# A minibinder against a helix-turn-helix domain-containing protein

The binder covers a surface near the C-terminal end of its target, a helix-turn-helix domain-containing protein from Nitrobacteraceae. The surface is built from helices and a glycine-rich loop, with acidic side chains lying beside hydrophobic ones. The binder has 63 residues and three helices.

Target sequence: MVAAALKTHVVAPEERSSAKGLLDLLAEAGGGGIGQVKLVFEPILGRKSAVVVPEGLVDVIKDLAGLIEGSRQISLFADDPEVTPEQASDLLGISRPTVVQRIKQGDLNARMVGAHHRIRMSDLIAFRQNEAEKTKTEFEARSKAARFAVANTVIEGGHVLPETEELMNEWVRGEIDDDELIEQGLKRFGPGA

Starting binder: LERLLRRIERAAERDDPKAVKYAIFYAALGFENVEGVSEREIEEFKRRVAEIAERLLRRRRRR

The two are predicted to dock like this:
Amino acid sequence: MVAAALKTHVVAPEERSSAKGLLDLLAEAGGGGIGQVKLVFEPILGRKSAVVVPEGLVDVIKDLAGLIEGSRQISLFADDPEVTPEQASDLLGISRPTVVQRIKQGDLNARMVGAHHRIRMSDLIAFRQNEAEKTKTEFEARSKAARFAVANTVIEGGHVLPETEELMNEWVRGEIDDDELIEQGLKRFGPGA
Amino acid sequence: LERLLRRIERAAERDDPKAVKYAIFYAALGFENVEGVSEREIEEFKRRVAEIAERLLRRRRRR
Repeated sequence: MVAAALKTHVVAPEERSSAKGLLDLLAEAGGGGIGQVKLVFEPILGRKSAVVVPEGLVDVIKDLAGLIEGSRQISLFADDPEVTPEQASDLLGISRPTVVQRIKQGDLNARMVGAHHRIRMSDLIAFRQNEAEKTKTEFEARSKAARFAVANTVIEGGHVLPETEELMNEWVRGEIDDDELIEQGLKRFGPGA
Repeated sequence: LERLLRRIERAAERDDPKAVKYAIFYAALGFENVEGVSEREIEEFKRRVAEIAERLLRRRRRR
């Protein structure tokens, strides 16, 4: 069941502090590989109880504590559940119509259940990773091009004006596209300007 | 300047979508008070680069 397989938790500040404490404790106890540990519960009311936690589960606890320490919100799921476009939009931080548009464009894999899209969590994660890599690659390429332009200007005895540098940085950051860069450059700095 | 202009023209002819053509536009607009280069030469350079940029923009608008 799609909704039941995904759990979302907003991390409170005290939970983040506790997660750090847990990570520190686990580091002290085992160095780099703890193996098994004994987890002791000592409730305010009731009897003290304990369980031996196998190494595999200790590793999961360490991973979760690390995520809690470093995050404002975490999401947990088992297996490879399906989510709705609304759930996907929340997880991706984009609008639901944008999610549907990306599905129609073939960028995000989905299947139909009646009139509704269903998205596998694995496909959502792959989409997010691919989008992040595209953004990084574009930024790096644009940064290299900007540095090349500045270097060539300086070699020829010129210098890049502050206004021109600002426009280049907007383009590098992806705030304007190639056509806007050309148009603004001609408008602001073309012959006779 | 002539060497730089030749680089700009070659890059524009290759129609490389990511890089040198757009950076060329920035380089062309950053030349002021360059030693050994007259104001006339700078203006002519700007004019020629602007022509290249306008040609690129028209080509891209046609898709």

At the start, binder helix 1 meets target N152 and E156, and the loop after helix 2 runs along target G157 to L161. Helix 3 reaches from target P191, across L186 and I182, to the acidic D178, D179 and E183.

All structures and changes in binding described here are computed, and none has been checked by measurement. A script chooses the replacements, and each mutant is compared with the parent, meaning the best design so far.

## The middle of helix 2

Owing to the replacement of I with L at position 24, the complex is predicted to strengthen. I24 has no lasting contact with the target, whereas L24 rests against target F148, A149 and N152. The binder also settles differently, bringing its A19 and A23 onto target W171 and its Y26 onto G185. Leucine branches farther from the backbone than isoleucine and suits a helix better, which may help seat this face. The mutant becomes the parent.

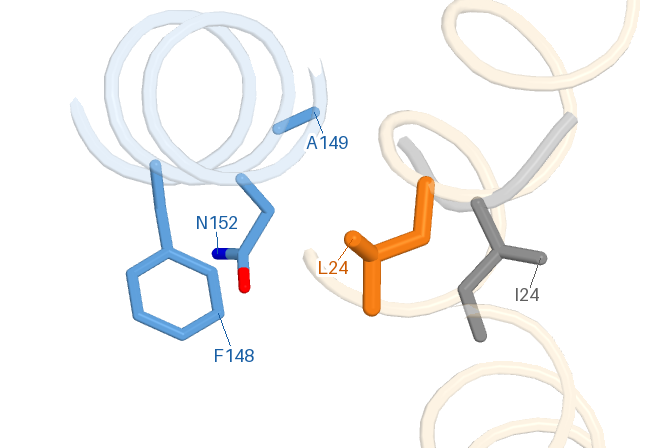
I to L at binder position 24, with the old side chain gray, the new one orange, and target F148, A149 and N152 blue. Each close-up shows one of several predicted models, with close polar atoms joined by dashes; the text follows the consensus of the predictions, so the two can differ.

## Helix 3 and the loop before it

For L to M at position 57, the prediction is weaker binding. L57 lies across target D179, I182 and E183. Methionine keeps I182 and E183 but gives up D179, and binder A53 comes away from target L186. A slender, flexible chain probably fills this site less well than branched leucine, which stays.

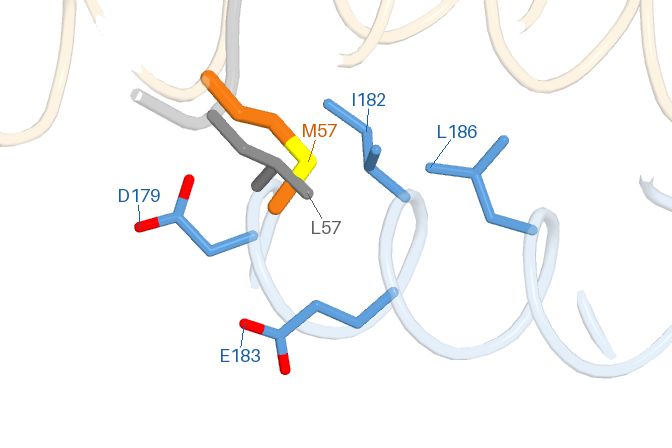
L to M at position 57, with target D179, I182, E183 and L186.

Consider E to R at position 43 with R to V at position 60, a pair that tends to worsen predicted binding. Binder E43 sits against target P191, but arginine finds no stable partner. At the far end of helix 3, valine only grazes target D179, where R60 makes a salt bridge. Either loss could matter, and the pair is dropped.

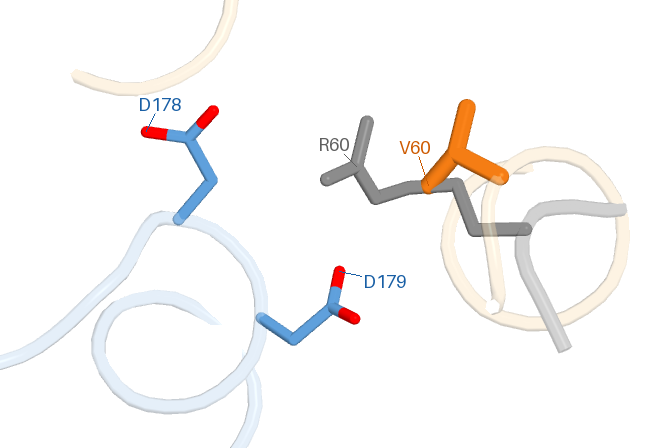
R to V at position 60, with target D178 and D179.

Owing to E to F at position 54, the modelled complex weakens. The ring does lie against target L186, which the glutamate merely brushes, but the binder moves. Its K21 gains target W171 and its F25 gains A146 and A149, while its A19, V20 and Y22 lose W171, F148 and D178, respectively. The local hydrophobic gain seems to cost helix 2 a better seating, so E54 remains.

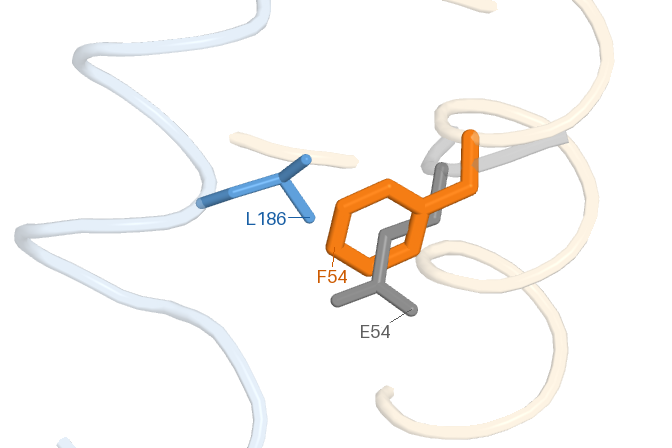
E to F at position 54, with target L186.

The next mutant combines R to Q at position 7, E to R at position 32 and L to A at position 57, and its predicted binding falls below the parent's. In the parent, R7 in helix 1 hydrogen-bonds to target N152, E32 in the loop leans on target L161, and L57 covers the area around I182. The mutant cannot be placed reliably on the target. Shortened side chains and a reversed charge are all plausible causes, and none is kept.

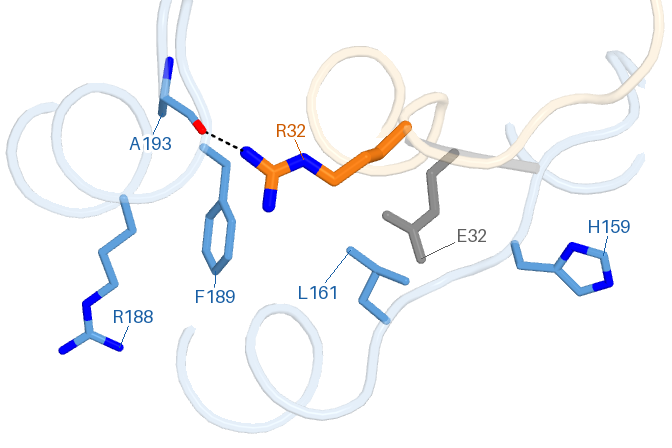
E to R at position 32, with target H159, L161, R188, F189 and A193.

## Helix 2 and the helix beside it

Consider L to M at position 24, which tends to leave predicted binding about where it is. Methionine does not hold leucine's contacts with target F148, A149 and N152. Elsewhere, binder L29 gains target F189 and binder Y26 loses L167. The contacts do not readily explain the tie, but it shows that touching the target from position 24 is not essential in these models. The parent keeps leucine.

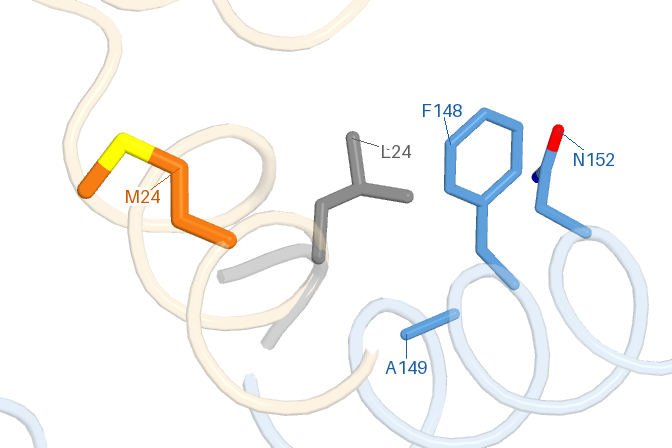
L to M at position 24, with target F148, A149 and N152.

Owing to A to D at position 19, K to F at position 46 and L to M at position 57 together, the complex is predicted to weaken greatly. No dependable arrangement emerges. The parent's A19 touches target W171, where a charged aspartate may be unwelcome, and its K46 only skims F189 and P191. Methionine at 57 costs less on its own, so one or both of the other replacements probably add to the loss. All are discarded.

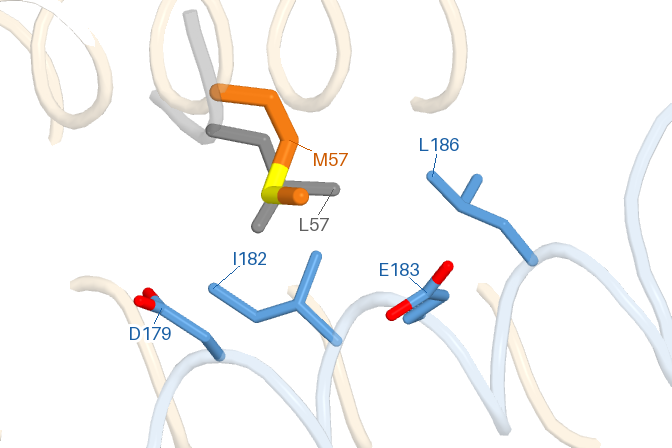
L to M at position 57, with target D179, I182, E183 and L186.

## Helix 3 along the acidic patch

With R to W at position 60, the computed verdict is weaker binding. The salt bridge to target D179 disappears, and tryptophan makes no persistent contact in its place. A new hydrogen bond from binder K46 to the backbone of target F189 does not make up for it, and the replacement is set aside.

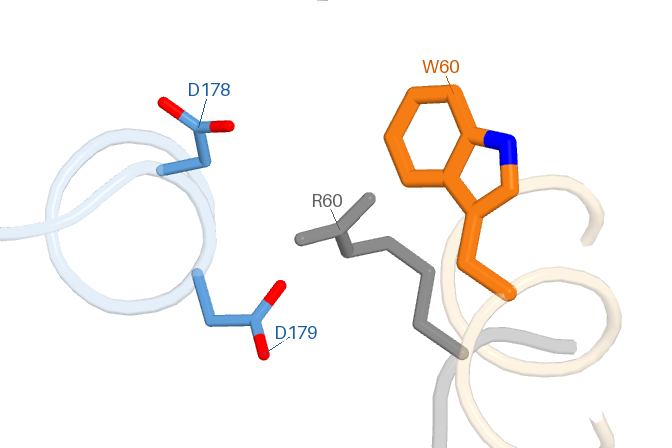
R to W at position 60, with target D178 and D179.

Consider R to V at position 60 by itself, which tends to reduce predicted binding. The binder's placement becomes uncertain, so no new contacts can be described. Both a large and a small uncharged residue fall short of arginine, suggesting that its positive charge and reach toward target D179 are what count. R60 stays.

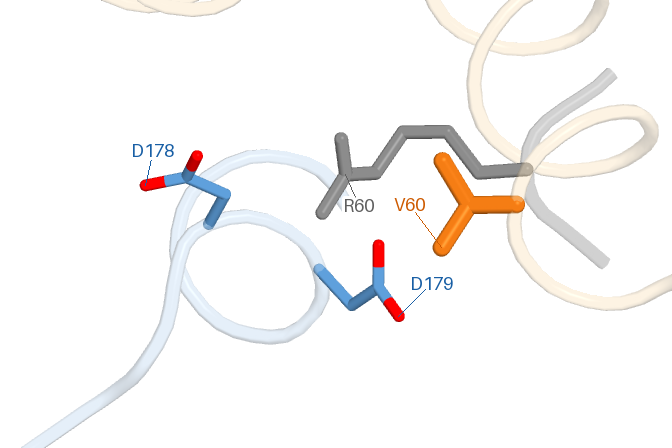
R to V at position 60, with target D178 and D179.

Owing to L to M at position 4 and A to R at position 53, the modelled complex weakens sharply. In the parent, L4 touches target E156 and the small A53 sits against target L186. The mutant has no trustworthy docked structure. A long, charged arginine could crowd that leucine, but its effect cannot be separated from the methionine's. Neither is carried forward.

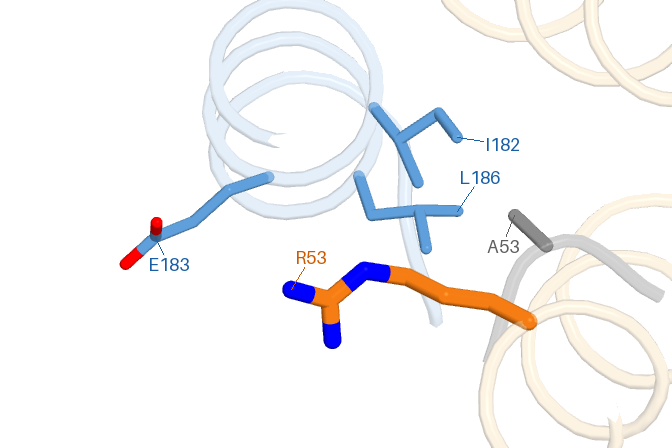
A to R at position 53, with target I182, E183 and L186.

For L to D at position 57 with R to S at position 60, predicted binding is far below the parent's. The binder again lacks a well-defined position. Aspartate would replace the nonpolar cover over target I182 with a negative charge near D179 and E183, while serine removes the arginine that pairs with D179. Charge repulsion is a reasonable inference, and the parent stands.

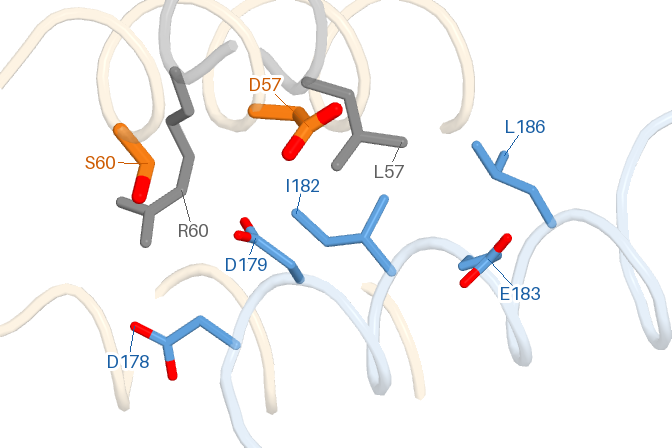
L to D at position 57 and R to S at position 60, with target D178, D179, I182, E183 and L186.

Consider L to Y at position 57, which tends to lower predicted binding. Leucine's fit against target D179, I182 and E183 gives way to a complex that cannot be modelled with confidence. Taken with the methionine result, this suggests that the site depends on shape as well as hydrophobicity. L57 is retained.

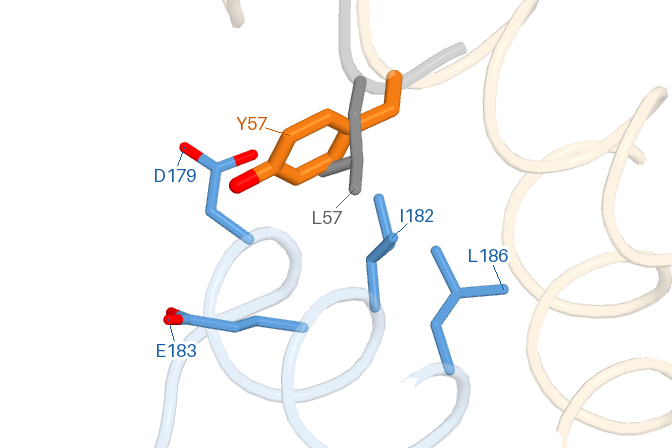
L to Y at position 57, with target D179, I182, E183 and L186.

## Helices 1 and 2 and the loop after helix 2

Owing to A to P at position 19, Y to E at position 26 and F to I at position 31, the complex is predicted to strengthen. P19 keeps target W171 and adds A141, R142 and A145. Its ring offers more nonpolar surface than alanine, and proline is often tolerated early in a helix. E26 keeps tyrosine's contacts with target T164, M168 and L181 but not L167 or G185, while I31 meets T153 and G158 as phenylalanine does.

Binder E35 gains a backbone-to-backbone hydrogen bond with target G157, binder V34 moves from G157 to G158, and K46 bonds to the backbone of target F189. Binder L24 loses N152. No single replacement can be credited, and all three pass into the new parent.

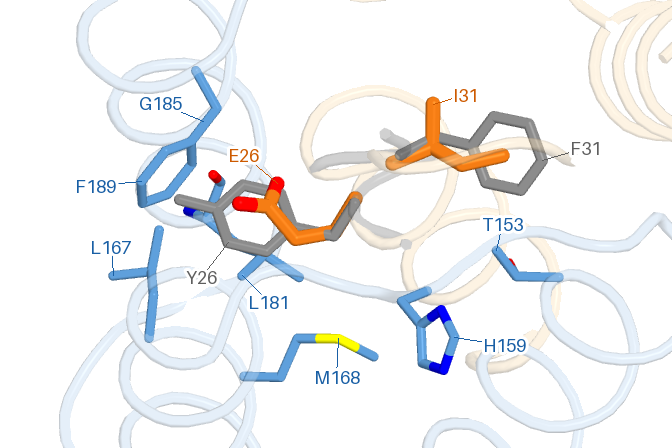
Y to E at position 26 and F to I at position 31, with target T153, H159, L167, M168, L181, G185 and F189.

With L to F at position 4, the prediction is stronger binding. Leucine reaches only target E156, whereas phenylalanine spreads over N152, T153 and E156. The broad ring probably covers more of this helical surface, polar though it is. Binder L1 now rests on E156 and binder E35 on G157, while I31 loses G158 and the K46 hydrogen bond lapses. This mutant becomes the parent.

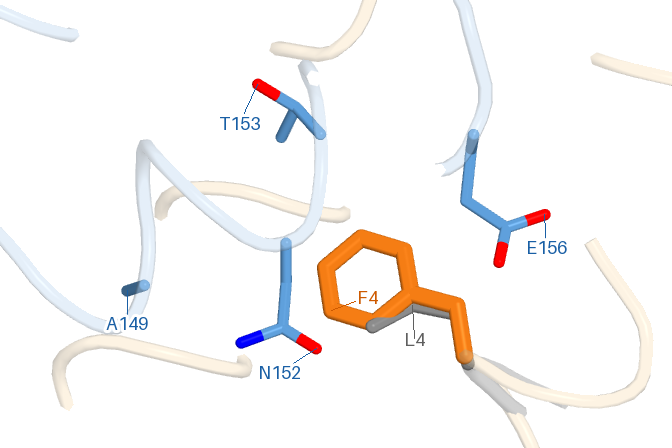
L to F at position 4, with target A149, N152, T153 and E156.

Consider F to I at position 25 with N to G at position 33, a pair that tends to improve predicted binding. I25 touches target I182 just as F25 does. G33, like the asparagine, only brushes target G157 and G158, now with H159 as well. Binder E32 gains a hydrogen bond to H159 through the backbone, and L57 regains contact with E183, while E35 no longer rests on G157. Glycine may let the loop bend more comfortably, though neither replacement is tested alone. Both are kept.

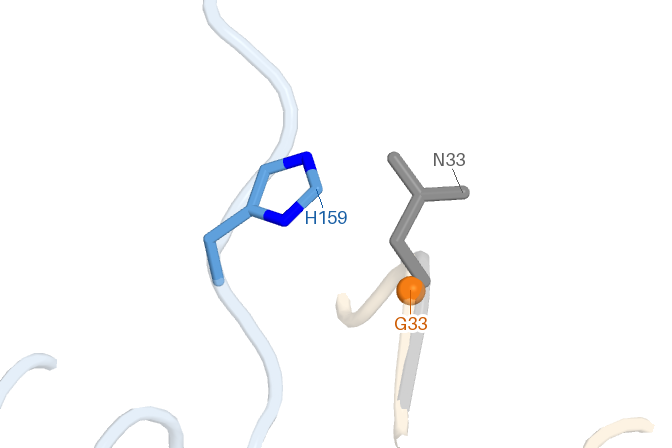
N to G at position 33, with target H159.

## The whole interface

That last mutant is the best design overall, with a confidently modelled interface and far better predicted binding than the start. It carries F4, P19, L24, I25, E26, I31 and G33.

Final binder: LERFLRRIERAAERDDPKPVKYALIEAALGIEGVEGVSEREIEEFKRRVAEIAERLLRRRRRR

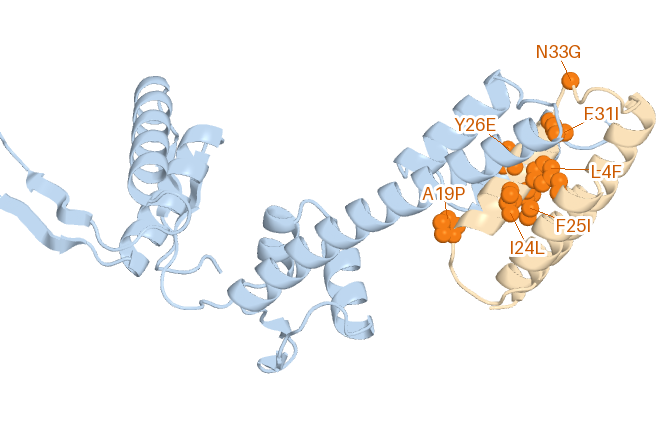
The final complex, with the target pale blue, the binder pale orange, and side chains that differ from the start as orange spheres.

The predictions favor a broad aromatic residue at binder position 4, over target N152, T153 and E156, with R7 hydrogen-bonding to N152. On helix 2 they favor a compact, nonpolar face, with P19 and A23 at target W171 and L24 at F148 and A149. Methionine does about as well at 24, and isoleucine less well. Binder G30 and E32 pair with the target's backbone at L161 and H159. P19, I25, E26, I31 and G33 are supported only in combination.

On helix 3, the predictions favor keeping leucine at 57 over target I182 and arginine at 60 beside D179, in a design where R61 also pairs with E183. They argue against methionine or tyrosine at 57, uncharged residues at 60, and phenylalanine at 54, whose new contact comes with a displaced binder. Mutants with several replacements suggest, less firmly, keeping position 53 small against target L186 and avoiding aspartate at 19 and 57.